# Recognition of a helical face on a DUF2383 domain-containing protein

A helical surface that mixes aliphatic side chains with amides and charges poses a double problem: a partner must cover the hydrocarbon while leaving the polar groups something to bond with. This was the problem set for a 68-residue minibinder by its target, a DUF2383 domain-containing protein from Bacteroidota. All structures and binding effects described here were computed, and experiments might show something different.

The target sequence, possibly a single domain of the protein: MENQNTISQLHKEHKEWLNKLLFYRDELSIMDGRILEVAKKKPGKEVMVMVEHFQNQVIIQNEQIDILNHDIKSHEAYLHTAVEKKGADIGTENFSDHQKHRESIAVFEKIFRELREEFIGFLAKSM

The starting binder: MEERLYEIGKKHLPEHSESAIRATVKAVLAEPAISLLERLERKIRKKGLRGNARFVRDALRAIRRAQQ

Structure prediction before any mutation:
Amino acid sequence: MENQNTISQLHKEHKEWLNKLLFYRDELSIMDGRILEVAKKKPGKEVMVMVEHFQNQVIIQNEQIDILNHDIKSHEAYLHTAVEKKGADIGTENFSDHQKHRESIAVFEKIFRELREEFIGFLAKSM
Amino acid sequence: MEERLYEIGKKHLPEHSESAIRATVKAVLAEPAISLLERLERKIRKKGLRGNARFVRDALRAIRRAQQ
């Protein structure tokens, strides 16, 4: 329990989250390419509506990745400074901010998983 | 709020499925900051997704009013 709130555990989780965000960004890039392939075939209106939907979702999720990446990196930099100046007195707000980021990552991953499942189903019907 | 944003989405995206509109609602509600939603709307509009951009714009307005 308390090991998840130690500085070492915070750093480990930050690194894991940043690595996950890189993989999600790559996945969105692949999704973009597949959406373009579908659109180039000049499909019917129903399929083009879904193309617009997924184009919109890719924009939204890339934005969320950018926000999360920035917030995590900023918190990591702040922790490094705080530890150098006052190792044992970094305050409970640093653990509270970390918990907020953990929650944001969890929400993002749930939404991203739903998008992935939706997209896979769309490709199965359209290809 | 979720149902209110869904109705806004149906207005701007009448040909989109309920699940597509609700996916956008969930994603918008996951973002806590008004300024970031404004940035998102601009990116969507620049991509040419006019219906989705109007949806996000009006969703932003509804969220802002609820925070007052």

In the starting model, binder helix 2 lay along target H53, N56, Q57 and I60, while helix 3 met target I59, I60, E63 and I67. Two binder loops and helix 4 added contacts between target K45 and N56. Each variant was made from the best design so far, called the current lead, and compared with it. All mutations were in the binder.

## The inner face of helix 2

For T24W, the computed result was far weaker binding than the starting design. Binder T24 had hydrogen-bonded to target N56 and Q57, whereas the variant could not be placed reliably on the target. An indole probably demanded too much room, and it could not reproduce the bonding of a small hydroxyl group.

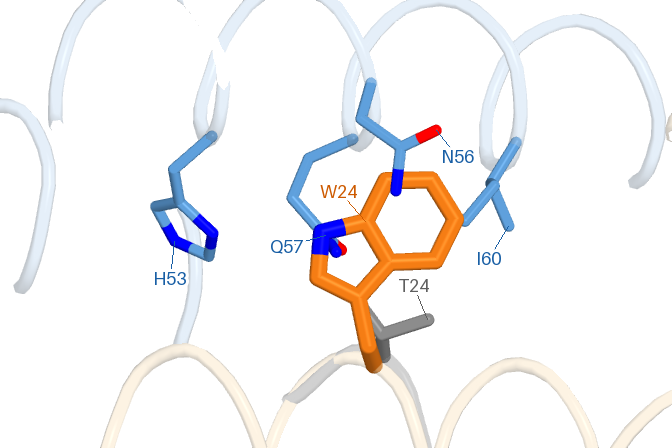
T24W laid onto the earlier pose, with the old side chain in gray, the new one in orange, and target H53, N56, Q57 and I60 in blue. Only one of the repeated predictions is pictured each time, with dashes for its possible hydrogen bonds; a bond that most other predictions lack is treated as absent in the text.

The A20F variant, also built from the starting design, was predicted to be much the weaker binder. The methyl group of binder A20 had rested against target H53, and with phenylalanine no dependable binding mode emerged. Aromatic rings can stack with histidine, but the helices may have approached too closely to admit one.

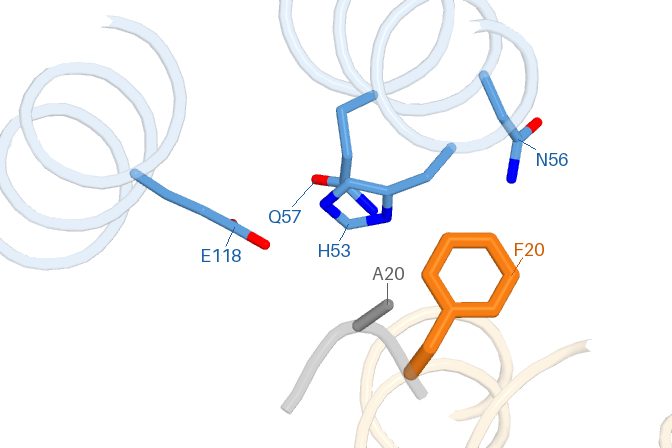
A20F beside target H53, N56, Q57 and E118.

## Helices 2 and 3 across the middle of the site

With R39K, predicted binding rose, and this variant became the current lead. Arginine on binder helix 3 had formed a salt bridge with target E63; lysine kept the bridge and also lay against the glutamate. Elsewhere, binder E31 gained contact with target Q64, and binder T24 lost its hydrogen bond to target N56. The more compact cation may have allowed a better seating of the whole interface.

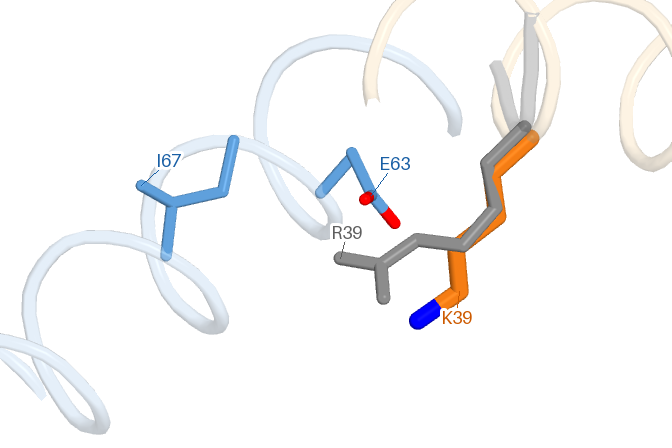
R39K with target E63 and I67.

Calculation gave far weaker binding for A23Y. Binder A23, on helix 2, had only grazed target H53, Q57 and E118, yet tyrosine left the arrangement of the complex uncertain. The sparse contacts of alanine apparently did not signal enough space for a phenol ring.

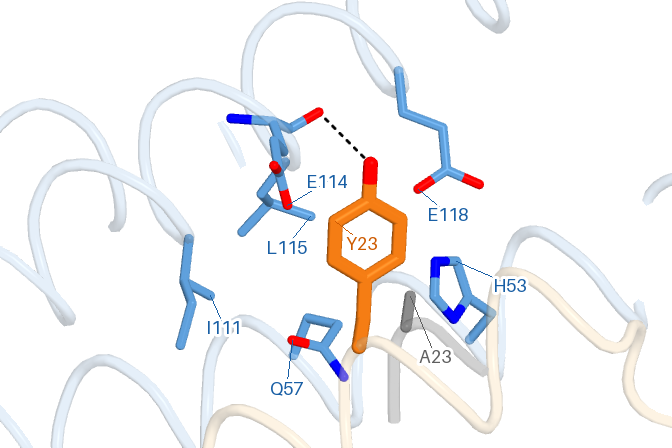
A23Y among target H53, Q57, I111, E114, L115 and E118.

Made from the current lead, A27K was by far the weaker binder in the model. Binder A27, a turn further along helix 2, had touched target I60, and the lysine variant found no convincing fit. One plausible cost was stripping water from an ammonium group beside a hydrophobic side chain.

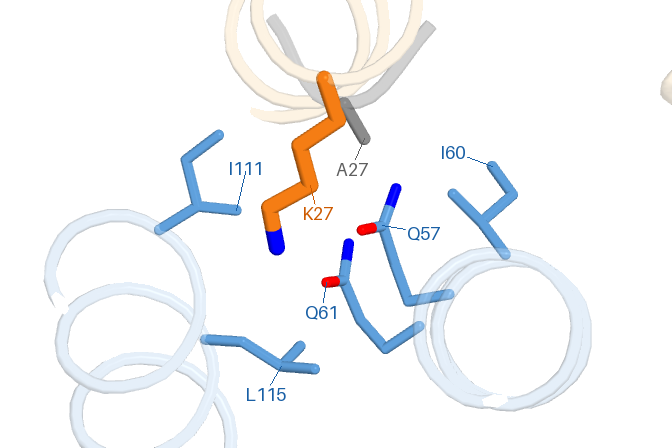
A27K superimposed on the earlier pose, near target Q57, I60, Q61, I111 and L115.

## Helix 4, the loops and the neighboring helical contacts

Given N52L, modelled binding dropped sharply. Binder N52, on helix 4, had both lain against and hydrogen-bonded to target N56. Leucine made no consistent target contact, and the binder adopted a different pose. Because the two side chains are similar in size, the result suggested that the amide itself helped to position the binder.

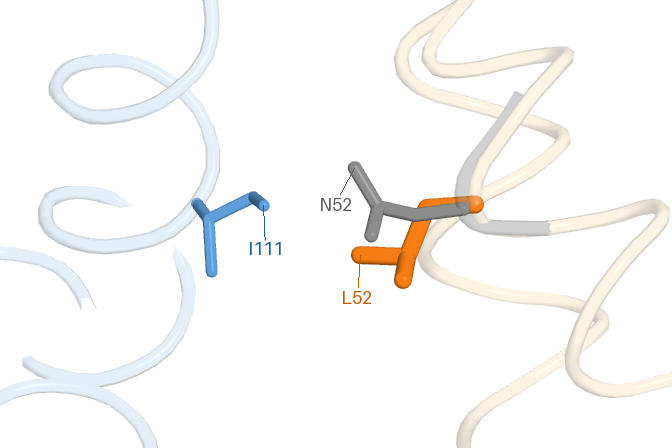
N52L with the old binder laid onto the new pose, showing target I111.

The prediction for H16Y was much weaker binding. In the current lead, binder loop residue H16 nestled against target V49 and H53; with tyrosine, the binder's position was unresolved. Aromatic character alone seemed insufficient, perhaps because the longer phenol did not fit where the imidazole had.

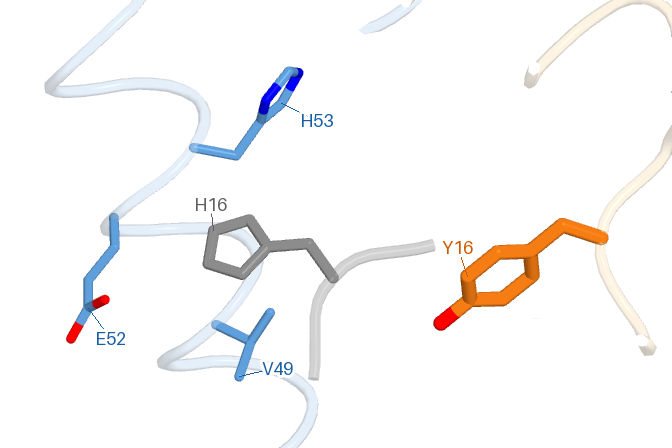
H16Y laid onto the earlier pose, with target V49, E52 and H53.

The L40Y variant was computed to be a far weaker binder than the current lead. From helix 3, binder L40 had covered target I59, I60 and E63, and its replacement yielded no trustworthy complex. A branched aliphatic group probably matched the adjacent isoleucines better than a long, flat ring with a polar tip.

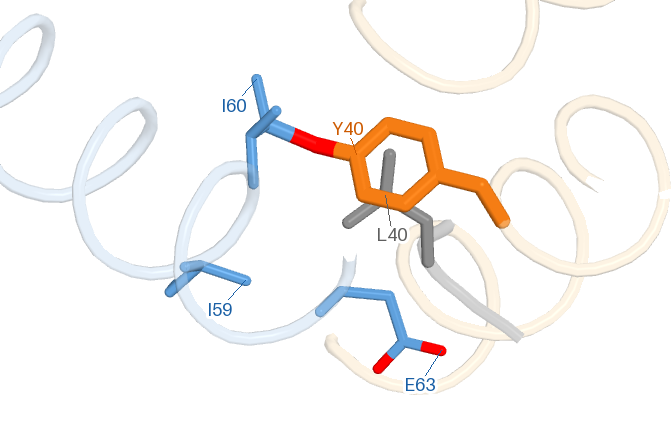
L40Y opposite target I59, I60 and E63.

Expected binding fell steeply with E31D. Binder E31 had reached from its loop to target Q64, but the aspartate variant had no well-defined placement. Since the charge was conserved, shorter reach or altered loop geometry may have mattered, although the known contact hardly explained so large an effect.

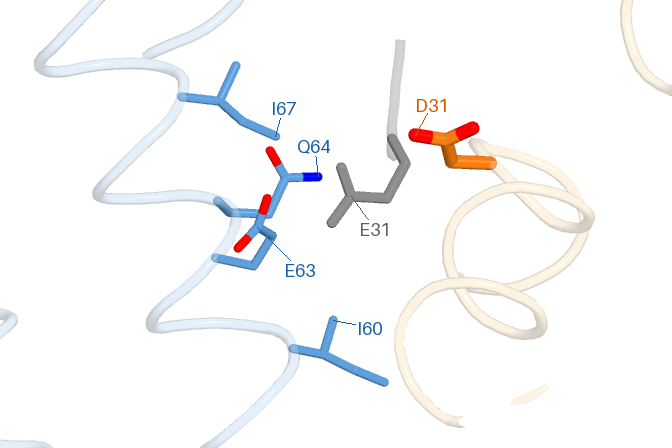
E31D overlaid on the earlier pose, beside target I60, E63, Q64 and I67.

For L49R, the model returned far weaker binding. Binder loop residue L49 had lain across target E52, Q55 and N56, and arginine gave no reliable docking despite the nearby glutamate. Polar side chains also present methylene groups, and leucine probably fitted against these in a way that arginine could not.

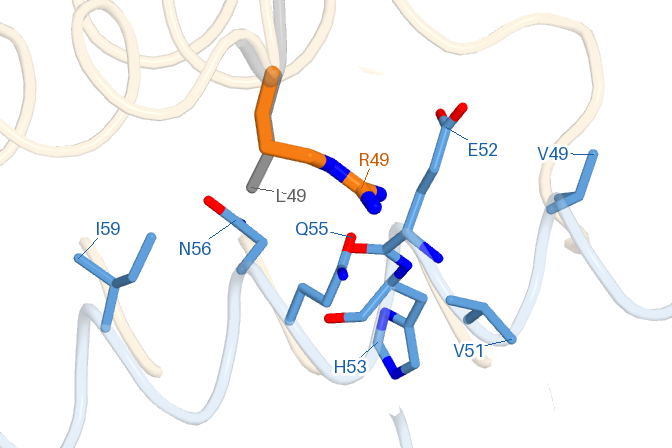
L49R laid onto the earlier pose, with target residues including E52, Q55, N56 and I59.

Built on the same lead, T24Q was predicted to be much the poorer binder. Binder T24 still hydrogen-bonded to target Q57 in that lead, whereas glutamine left the binding mode in doubt. Together with the tryptophan result, this suggested that the helix 2 position needed a short side chain, and that hydrogen-bonding capacity was not enough.

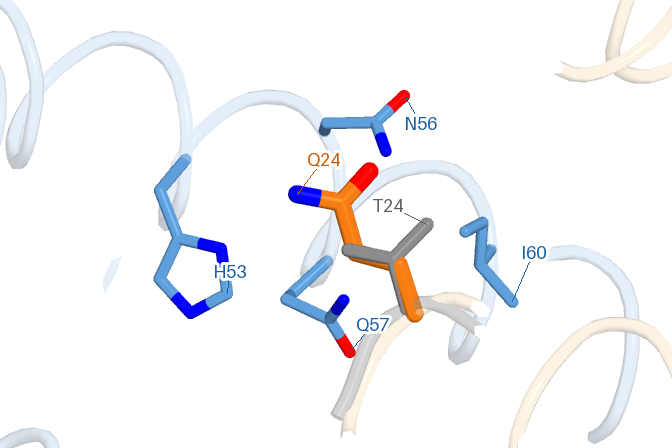
T24Q superimposed on the earlier pose, facing target H53, N56, Q57 and I60.

## Opposite target I67 and I60

Predicted binding rose with L36T, and R39K/L36T became the current lead. Binder residue 36, on helix 3, touched target I67 both as leucine and as threonine, so the contacts did not explain the gain. Possibly a smaller, partly polar group suited this end of the interface while still offering a methyl to the isoleucine.

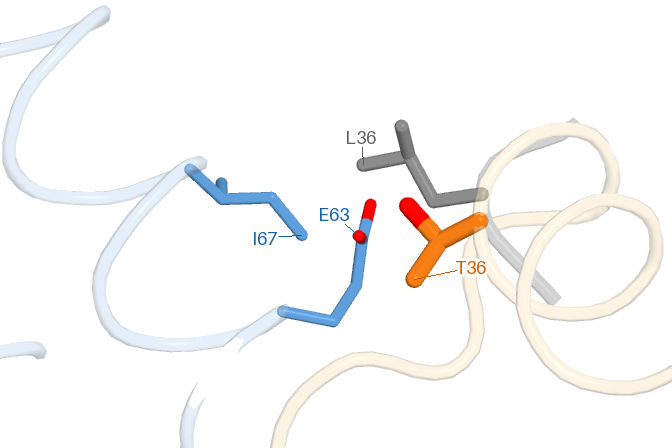
L36T beside target E63 and I67.

Computed binding for A27Q was essentially unaltered, and the mutation was not carried forward. Glutamine kept alanine's contact with target I60 and extended to target I111. Binder T24 regained its hydrogen bond to target N56 and binder K43 met target I59, while binder H16 parted from target H53. Position 27 could therefore accommodate a longer side chain, though the added contacts brought no net benefit.

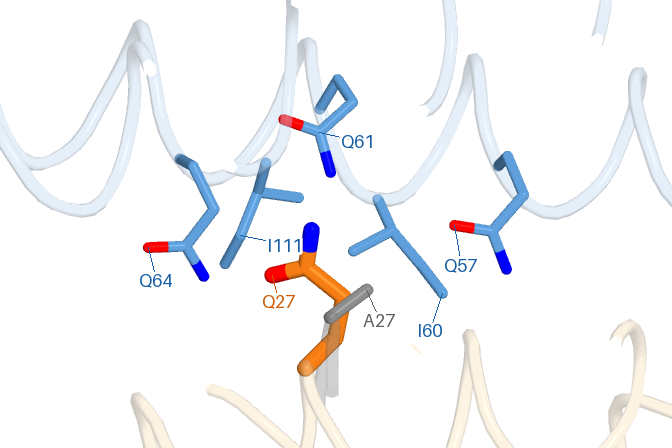
A27Q among target Q57, I60, Q61, Q64 and I111.

The A27M variant was modelled as a weaker binder than the current lead. Methionine preserved the contact with target I60, and binder T24 again bonded to target N56, but binder H16 lost target H53 and binder T36 lost target I67. Size alone could not account for the series at position 27. A neutral amide may have suited the nearby target glutamines better than a thioether or, in the previous lead, a charged lysine.

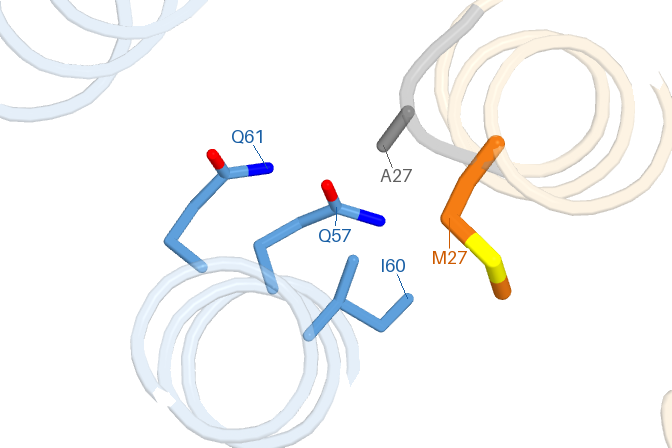
A27M with target Q57, I60 and Q61.

## The target surface from K45 to N56

When N52L was introduced into the R39K/L36T lead, predicted binding dropped steeply. Leucine could not replace the hydrogen bond from binder N52 to target N56, and this time no credible pose was found. A large loss in both backgrounds strengthened the case for an amide here.

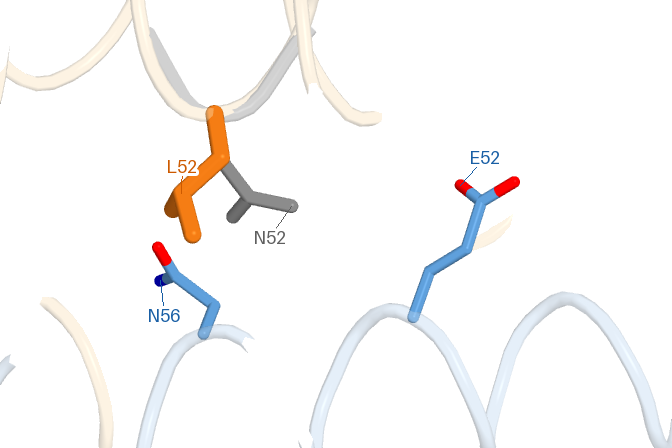
N52L laid onto the earlier pose, with target E52 and N56.

The calculation for A20R gave far weaker binding. Arginine retained alanine's contact with target H53, reached target M50 and formed a salt bridge with target E118. These gains did not explain the loss; crowding or the cost of dehydrating the charges may have outweighed them.

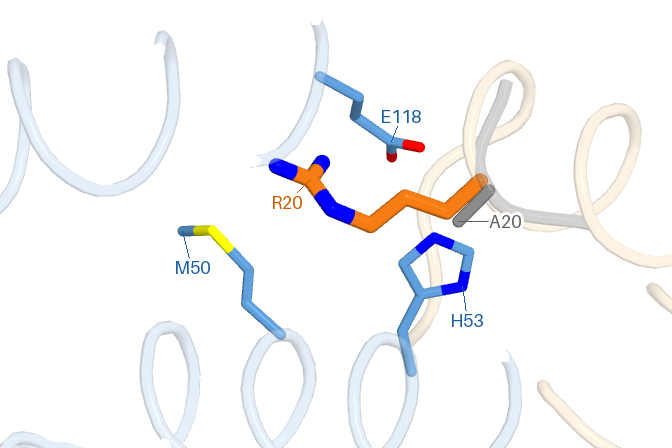
A20R with target M50, H53 and E118.

The E15D variant was predicted to be neither appreciably stronger nor weaker than the current lead, which was retained. Binder loop residue E15 had both leaned on target K45 and formed a salt bridge with it, and aspartate kept only the bridge. The charge pairing appeared to matter more than the extra methylene.

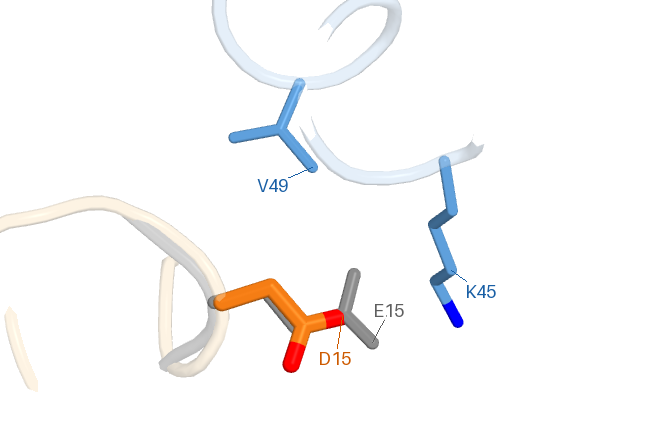
E15D near target K45 and V49.

With L49S, computed binding fell a long way. Serine touched and hydrogen-bonded to target E52 but gave up leucine's contacts with target Q55 and N56. Binder H16 also gained a contact and a hydrogen bond with target E52, while binder K39 lost its salt bridge to target E63. As with arginine, a polar group seemed a poor substitute for leucine's nonpolar surface.

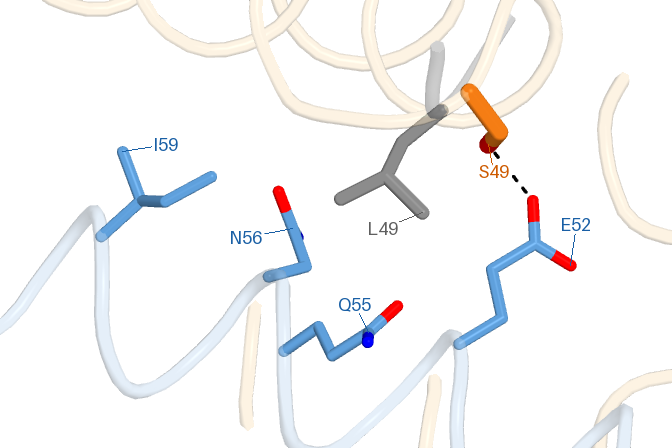
L49S beside target E52, Q55, N56 and I59.

For A20V, the predicted outcome was much weaker binding. Binder A20 had sat against target H53, and even valine left the complex without a secure geometry. With phenylalanine and arginine also strongly disfavored, the simplest inference was that little more than a methyl group fitted comfortably.

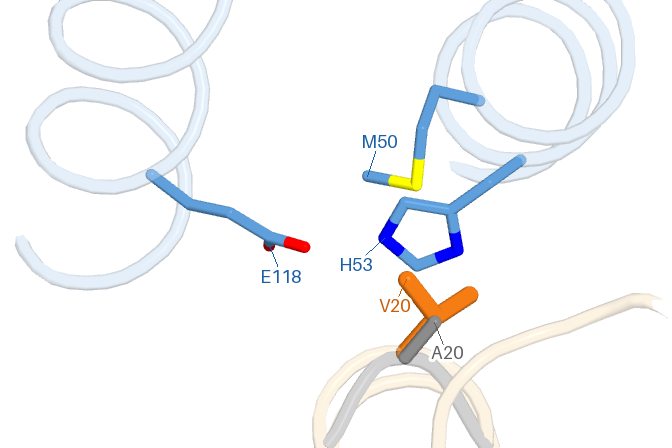
A20V overlaid on the earlier pose, with target M50, H53 and E118.

## The interface as a whole

The best design overall was R39K/L36T. It was predicted to bind far better than the starting design, and its interface was modelled with confidence.

Its sequence: MEERLYEIGKKHLPEHSESAIRATVKAVLAEPAISTLEKLERKIRKKGLRGNARFVRDALRAIRRAQQ

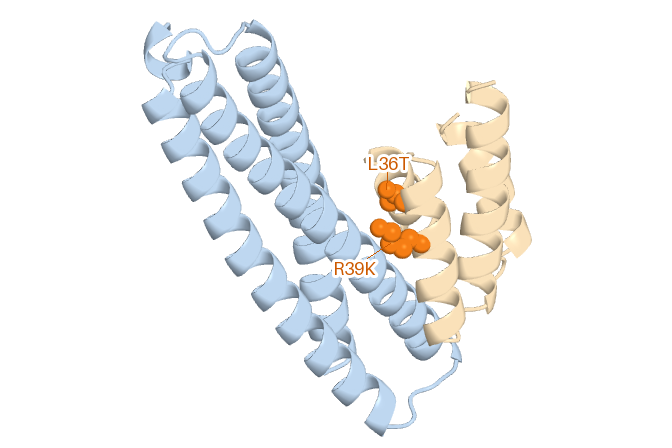
The final complex, with the target in pale blue, the binder in pale orange, and the side chains changed by R39K and L36T as orange spheres.

The predictions favored a binder that covered the target's isoleucines and paired the polar groups around them. Binder L40, I44, K47 and A27 covered the patch formed by target I59 and I60, and threonine was preferred to leucine at binder position 36, opposite target I67. Binder K39 and K43 paired with target E63, with lysine preferred to arginine at 39. Either acidic residue at binder position 15 served for target K45.

Elsewhere on the binder, the models favored alanine at 20 and 23, alanine or glutamine at 27, a short hydroxyl side chain at 24 for target Q57, and an amide at 52 for target N56. In the binder's loops they favored H16, the full length of E31, and the aliphatic L49. They argued against added bulk at 20, 23 and 24, tyrosine at 16 or 40, lysine or methionine at 27, leucine at 52, and polar replacements at 49, even where a mutation offered a new hydrogen bond or salt bridge.